Q: The target is an RloB-like protein, with this sequence: MANRGKSERSRREQRREEKPVILIICEGETEELYFADVKRRLRANWIEVRNPHRCDPKGLVSAARRERRALTKKGLRVEPWVVFDAESSEVQDSRGYEEAIAHALKENIGVANSSPCFEYWVLLHYAPGIMVGEPKDAERELKKPGRIPGFKKPDLPHDALWTAYLSGEPSQAARSRREAIVSNGEKPRLGRPVTYVDALVDKLASIGGMR

The starting design is a 74-residue minibinder: SDEEAADAILDYLDDLVYAGSNVITEENEEALREIIEEYGYDSDEVLELIKENFNDATEEELQDMLEDILEEQR

The two are predicted to dock like this:
């Protein structure tokens, strides 16, 4: 009888409805607004964006742990991610940047970090080969004609960025930079540009059916 | 309840991790005893579990261990 087939179909639909909540804990307002816009474009009620304010990278990891516990108690499956910047000092690990990355990885928390800053990810939408060492360099480059003249945090041209993102070029540039670091014998460290924001956005777009 | 006691323990441990601590000092141990005993549980066995797993377990693993050991005391 067809009743057995409908029961199995209902169970598959139930498992699909139990998608993980992707919890995104942002350090700054620019990142928060960027991911809020992504959530809106994907119509994703399965994305939660938080900004705990006045938190360093270690504080973001703590917030992710606490929020995951709270949501899990409600019966939700949660995949937390933290988004933070290196702020580009090469001299020593200020603000516990490297420690926060290590701790997040141990706790199965995704890390969408950027060095020197989130604006490097934004720059890759306009200049995929760009190299910047400091946050002020990234801001100066973004202000150039043909990019975002009048750039001022936290404001971003969300429509233009999303259109550029869908081309695949910004994500490819982020990956190519990481590969070049390994191939050229460069050691990952603060002050050399790298971002992992592409990994998070690509994950969100994939879950949302936009690849 | 055992879930509330586990949450309180984990909140205290989170503060230690934030501060960069990788050991349970005598001072931390005394604070943890007070938390555990305020919820009505025996602290000796729970503290040993915490000390053995603080550095190696994920928070989710430790939460499960804590809830199990506290449930066994009821």
């Amino acid at each position: 009888m067809a009743n057995r087939g409908k029961s199995e179909r209902s169970r598959r639909e139930q498992r699909r409805e139990e998608k993980p909540v992707i919890l995104i804990i942002c350090e700054g307002e620019t990142e928060e607004l960027y991911f809020a816009d992504v959530k809106r474009r994907l119509r994703a009620n399965w994305i939660e964006v938080r900004n705990p304010h006045r938190c360093d990278p270690k504080g973001l990891v703590s917030a992710a742990r606490r929020e995951r516990r709270a949501l899990t108690k409600k019966g939700l499956r949660v995949e937390p991610w933290v988004v933070f910047d290196a702020e580009s000092s090469e001299v020593q690990d200020s603000r516990g940047y490297e420690e926060a990355i290590a701790h997040a990885l141990k706790e199965n928390i995704g890390v969408a970090n950027s060095s020197p800053c989130f604006e490097y990810w934004v720059l890759l939408h306009y200049a995929p080969g760009i190299m910047v060492g400091e946050p002020k360099d990234a801001e100066r480059e973004l202000k150039k004609p043909g990019r975002i003249p009048g750039f001022k945090k936290p404001d971003l041209p969300h429509d233009a960025l999303w259109t550029a993102y869908l081309s695949g070029e910004p994500s490819q540039a982020a990956r190519s930079r990481r590969e070049a670091i390994v191939s050229n014998g460069e050691k990952p460290r603060l002050g050399r540009p790298v971002t992992y924001v592409d990994a998070l956005v690509d994950k969100l777009a994939s879950i949302g059916g936009m690849r | 309840s055992d879930e509330e006691a586990a949450d309180a323990i984990l909140d205290y441990l989170d503060d230690l991790v934030y501060a960069g601590s990788n050991v349970i000092t005598e001072e931390n141990e005394e604070a943890l005893r007070e938390i555990i005993e305020e919820y009505g549980y025996d602290s000796d066995e729970v503290l040993e579990l915490i000390k053995e797993n603080f550095n190696d377990a994920t928070e989710e693993e430790l939460q499960d261990m804590l809830e199990d050991i506290l449930e066994e005391q009821r």

What site does it face?

A: A mostly helical, positively charged surface, including target Lys58, Arg65, Arg66, Arg68, Arg69, Lys73 and Lys106, alongside His103. The binder meets it mainly through helices 1 and 4. All structures and binding effects here come from computation rather than experiment.

Q: Each design is compared with its parent, the best so far. What does p.Ala57Trp/p.Glu59Asp do to the binder?

A: Predicted affinity falls. The parent's Glu59, in helix 4, forms salt bridges with target Arg65 and Arg69, while loop residue Ala57 grazes target Lys106 and Glu107. Aspartate may be too short or tryptophan too bulky, but the new pose is uncertain.

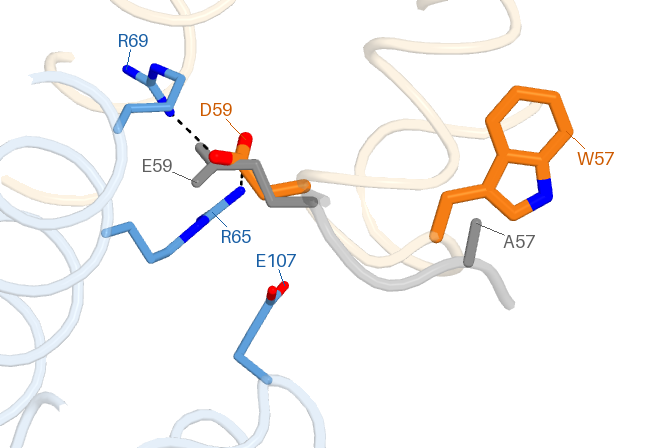
p.Ala57Trp/p.Glu59Asp, with old side chains gray, new ones orange, and target Arg65, Arg69 and Glu107 blue. Dashes in these pictures mark polar contacts in a single prediction; only those that persist from model to model count as bonds in the text.

Q: What about p.Val17Ala?

A: It is predicted to be harmful. Val17, in helix 1, rests against target His103. Alanine probably offers too little nonpolar surface, though there is no reliable pose to confirm this.

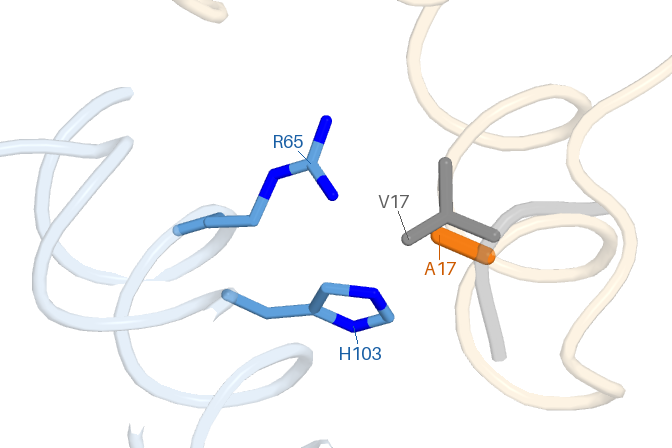
p.Val17Ala near target Arg65 and His103.

Q: And p.Gln63Asp?

A: Predicted affinity rises, and this becomes the parent. Gln63, in helix 4, only brushes target Arg69; aspartate brushes Lys73 too. Its negative charge may suit these positive neighbours even without close contact.

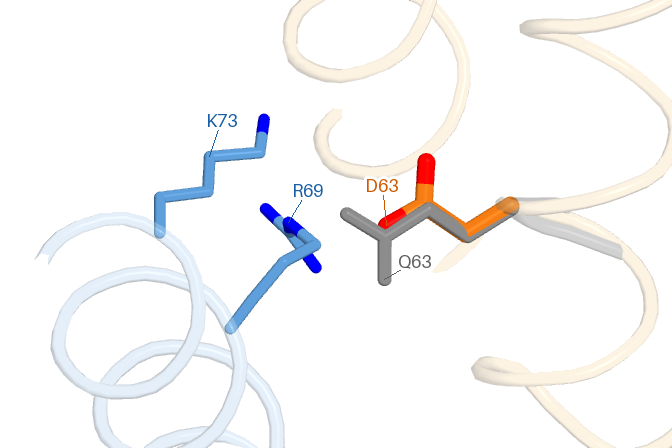
p.Gln63Asp near target Arg69 and Lys73, with the old binder laid onto the new pose.

Q: How does p.Val17Trp fare?

A: Predicted affinity rises sharply, and the mutation is kept. Valine reaches only target His103, whereas tryptophan also lies against Lys58 and Val61, with a backbone hydrogen bond to Lys58. Binder Asp14 gains packing against target Arg65. The broad ring plausibly covers surface that valine leaves open.

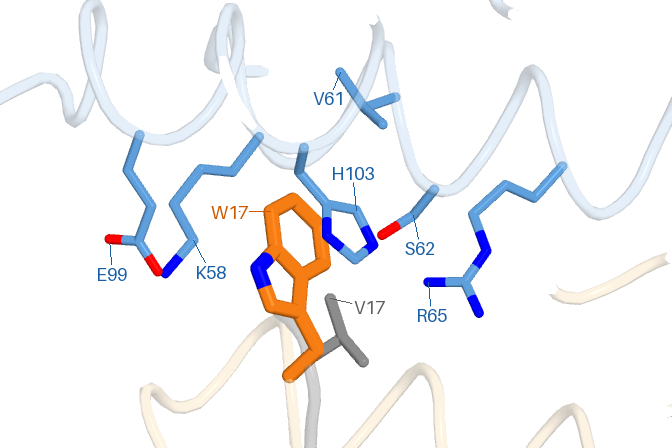
p.Val17Trp among target Lys58, Val61 and His103.

Q: What happens with p.Leu10Ile/p.Asn55Ser?

A: The pair is predicted to be very harmful. Position 10, in helix 1, still leans on target Arg69. In helix 3, Ser55 makes a backbone hydrogen bond to target Lys106, which the parent's asparagine only skims, and binder Trp17 gains a hydrogen bond to target His103. These contacts do not explain the loss.

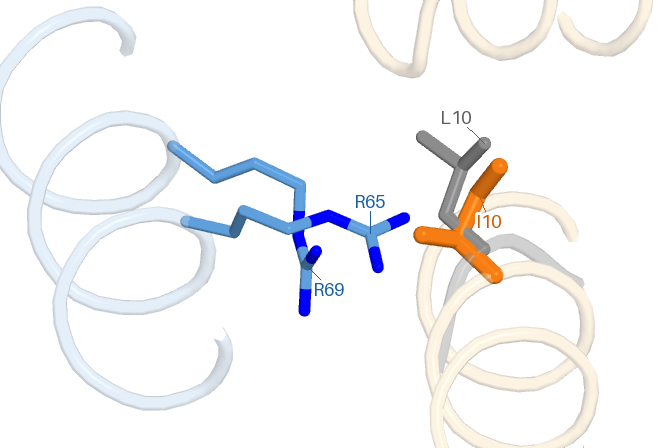
p.Leu10Ile beside target Arg65 and Arg69.

Q: And p.Thr58Trp?

A: Predicted affinity falls steeply. The binder's loop threonine lightly touches target Lys106, Glu107 and Asn108. A bulky ring may not fit there, but this design cannot be placed with confidence.

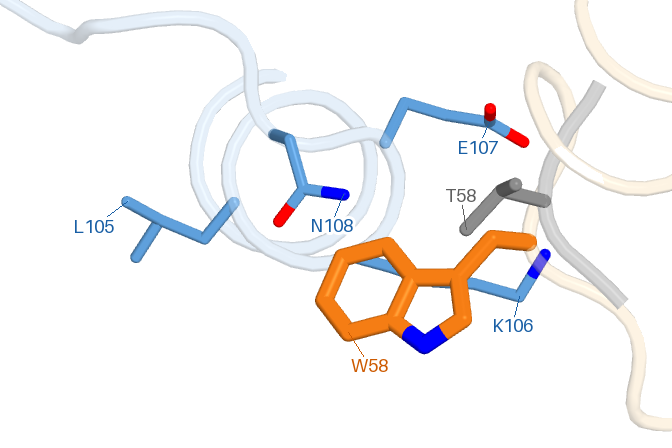
p.Thr58Trp laid onto the parent's pose, near target Lys106, Glu107 and Asn108.

Q: What does p.Glu59Val do?

A: It brings a large fall in predicted affinity. Valine keeps packing against target Arg65 and the backbone hydrogen bond to target Glu107, but loses the salt bridges to Arg65 and Arg69. Binder Trp17 also loses its hydrogen bond to target Lys58. New bridges from binder Asp63 and Glu67 to target Lys73 apparently cannot compensate, suggesting that where a charge sits matters.

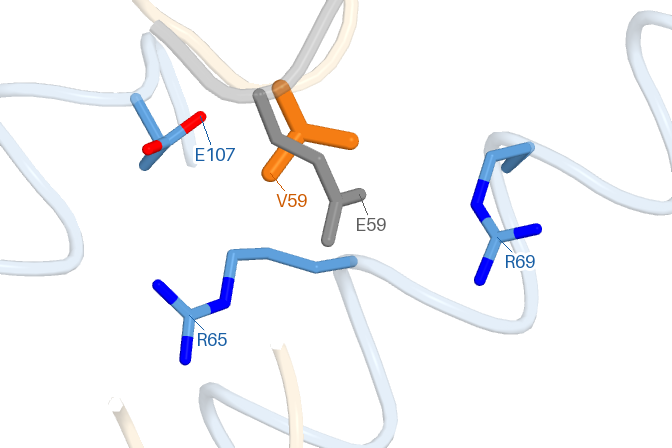
p.Glu59Val near target Arg65, Arg69 and Glu107.

Q: How about p.Leu16Asn/p.Asp64Glu?

A: This is predicted to be very harmful, with no dependable pose. Neither original residue contacts the target steadily, so the interface offers no explanation. Replacing leucine with polar asparagine might destabilize helix 1, but the two effects cannot be separated.

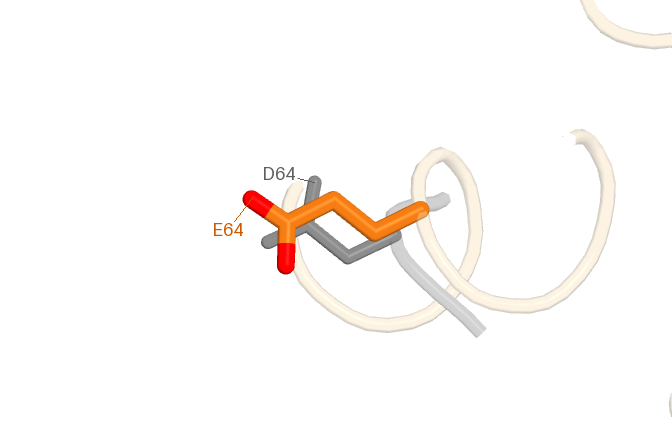
p.Asp64Glu, with no target residue close enough to draw.

Q: And p.Trp17Val/p.Glu59Leu?

A: Predicted affinity falls sharply. The pose is uncertain, but the binder gives up both the ring that reaches target Lys58 and Val61 and the charge that pairs with target Arg65 and Arg69. Both losses may contribute.

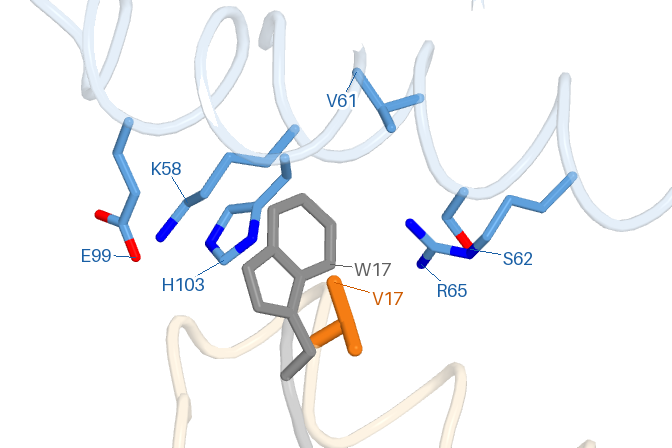
p.Trp17Val among target Lys58, Val61 and His103.

Q: What comes of p.Asp11Lys/p.Asp14Pro?

A: Considerable harm is predicted. In the parent's helix 1, Asp11 bridges to target Arg66 and Arg69, while Asp14 bridges to target Arg65 and hydrogen-bonds to Ser62. Lysine could repel the arginines, and proline removes a charge and could kink the helix. No trustworthy pose distinguishes these possibilities.

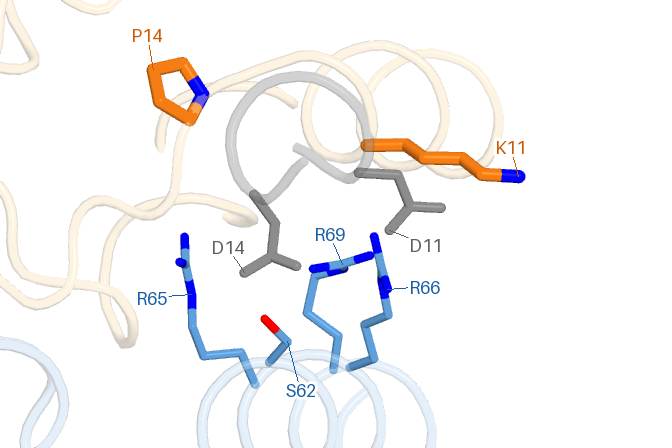
p.Asp11Lys/p.Asp14Pro laid onto the parent's pose, near target Ser62, Arg65, Arg66 and Arg69.

Q: What about p.Trp17Asp?

A: Predicted affinity falls far below the parent's, and the pose is unresolved. A small, charged side chain presumably cannot replace the ring's packing against target Lys58, Val61 and His103, even on a broadly positive target.

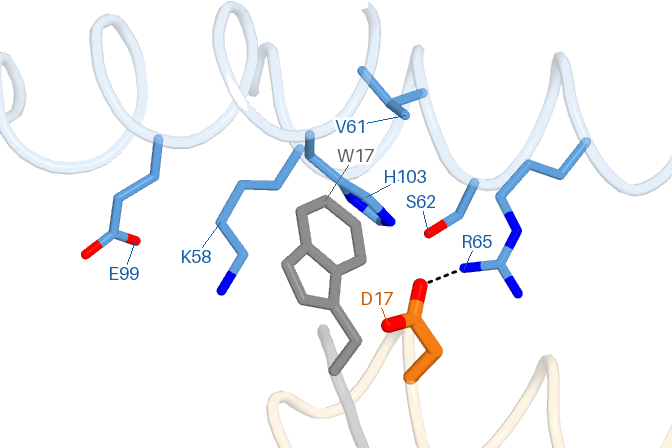
p.Trp17Asp among target Lys58, Val61 and His103.

Q: And p.Asp11Asn/p.Trp17Val?

A: Together they are predicted to be very harmful. Neutral Asn11 trades salt bridges with target Arg66 and Arg69 for a hydrogen bond to Arg69, while binder Val17 reaches only target His103. Charge pairing and packing shrink together, so neither takes sole blame.

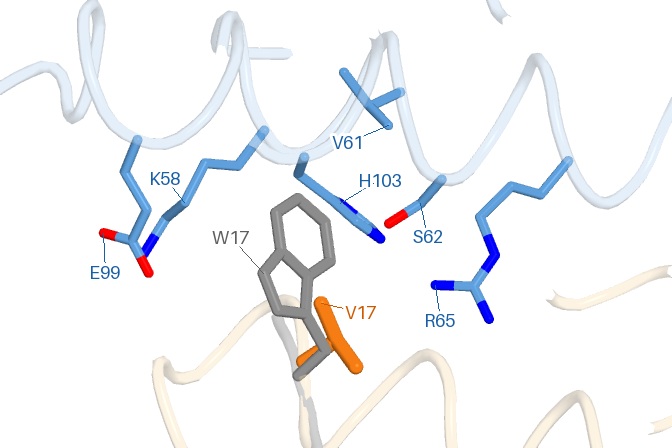
p.Trp17Val near target Lys58, Val61 and His103.

Q: How does p.Glu60Pro fare?

A: Predicted affinity falls. In this parent, Glu60 has no steady target contact. Proline settles against target Arg68, but binder Trp17 loses its backbone hydrogen bond to target Lys58. Proline's rigid backbone may shift how helix 4, and with it the binder, sits.

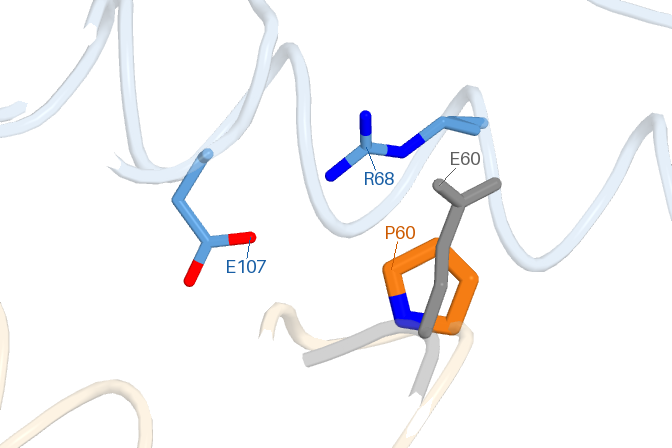
p.Glu60Pro near target Arg68 and Glu107.

Q: What does p.Glu60Gln/p.Glu67Ala do?

A: It is predicted to be helpful, and both mutations carry forward. Gln60 gains packing against target Arg68, and binder Asp11 against target Arg66. Position 67, also in helix 4, has no steady contact before or after. Glutamine may reach Arg68 without proline's constraints, but alanine also favors helices, so the credit stays open.

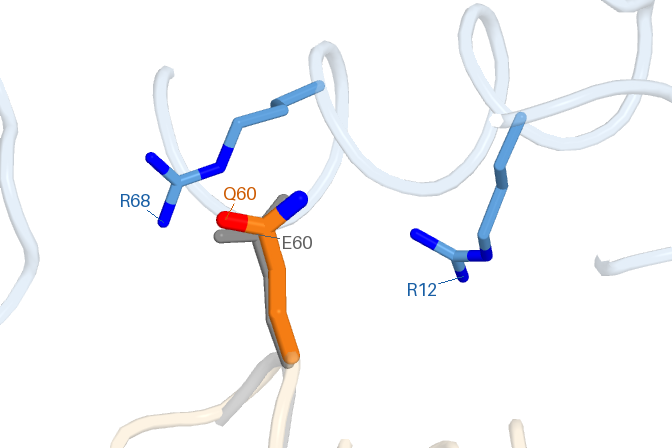
p.Glu60Gln near target Arg12 and Arg68.

Q: And p.Asp7Leu/p.Asp63Gly?

A: Predicted affinity falls steeply. The parent's Asp7, in helix 1, bridges to target Arg69 and Lys73, and its Asp63 now bridges to Lys73 too. Leucine merely rests against Arg69, and glycine makes no steady contact. Binder Asp14 also leaves target Ser62. Lost charge pairing is a likely cause, and glycine may loosen helix 4.

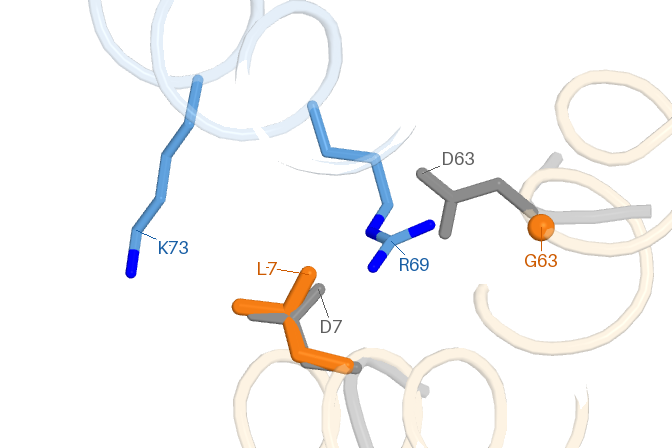
p.Asp7Leu/p.Asp63Gly near target Arg69 and Lys73.

Q: What happens with p.Trp17Val/p.Gln73Leu?

A: The combination is predicted to be very harmful. Valine retains target His103 but loses Lys58 and Val61, and binder Asp14 lets go of target Ser62. Binder position 73, in helix 4, has no steady contact either way. Given the earlier single mutation at position 17, losing tryptophan is the likelier cause.

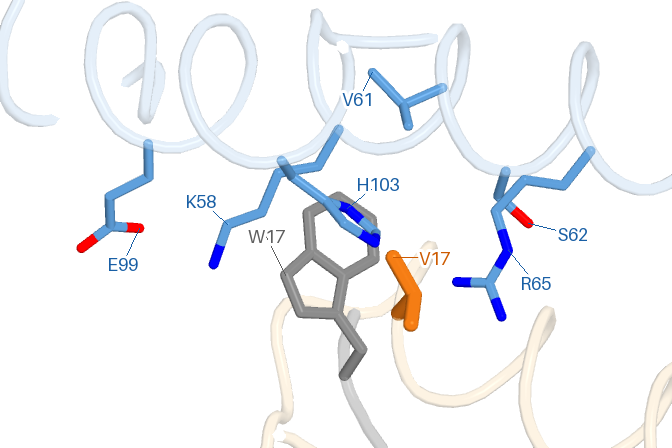
p.Trp17Val beside target Lys58, Val61 and His103.

Q: And p.Leu10Phe/p.Glu72Gln?

A: There is a large fall in predicted affinity. Phenylalanine, like leucine, lies against target Arg69, but binder Asp11 loses its bridge to that arginine and its packing against Arg66, although other bridges form. The ring may disturb this cluster. Binder position 72 makes no steady contact before or after, yet a contribution cannot be excluded.

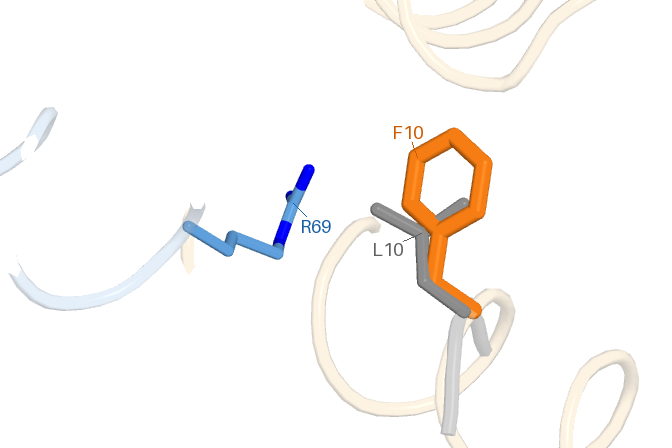
p.Leu10Phe beside target Arg69.

Q: Which design is best overall?

A: The one carrying p.Val17Trp/p.Glu60Gln/p.Gln63Asp/p.Glu67Ala, with a confidently modelled interface and predicted affinity far above the start: SDEEAADAILDYLDDLWYAGSNVITEENEEALREIIEEYGYDSDEVLELIKENFNDATEQELDDMLADILEEQR

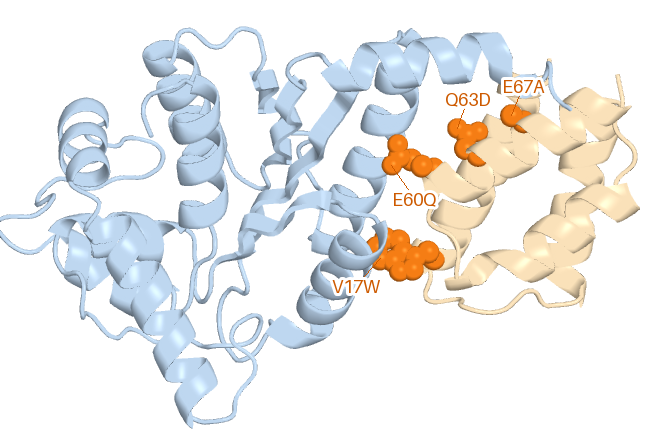
The final complex, with the target pale blue, the binder pale orange and the changed side chains as orange spheres.

Q: What does this target want from a binder?

A: The predictions favor a large aromatic side chain at binder position 17, where tryptophan covers target Lys58, Val61 and His103. Binder Tyr18, never varied, extends that patch to target Asp56 and Gly59. They also favor acidic side chains at binder positions 7, 11, 14, 59 and 63, facing target Arg65, Arg66, Arg69 and Lys73, though only 59 and 63 are tested alone. Leucine at 10 and glutamine at 60 are favored on the weaker evidence of paired mutations.

They disfavor small or acidic residues at 17, removing or reversing those paired charges, tryptophan at loop position 58, and proline in the contacting helices.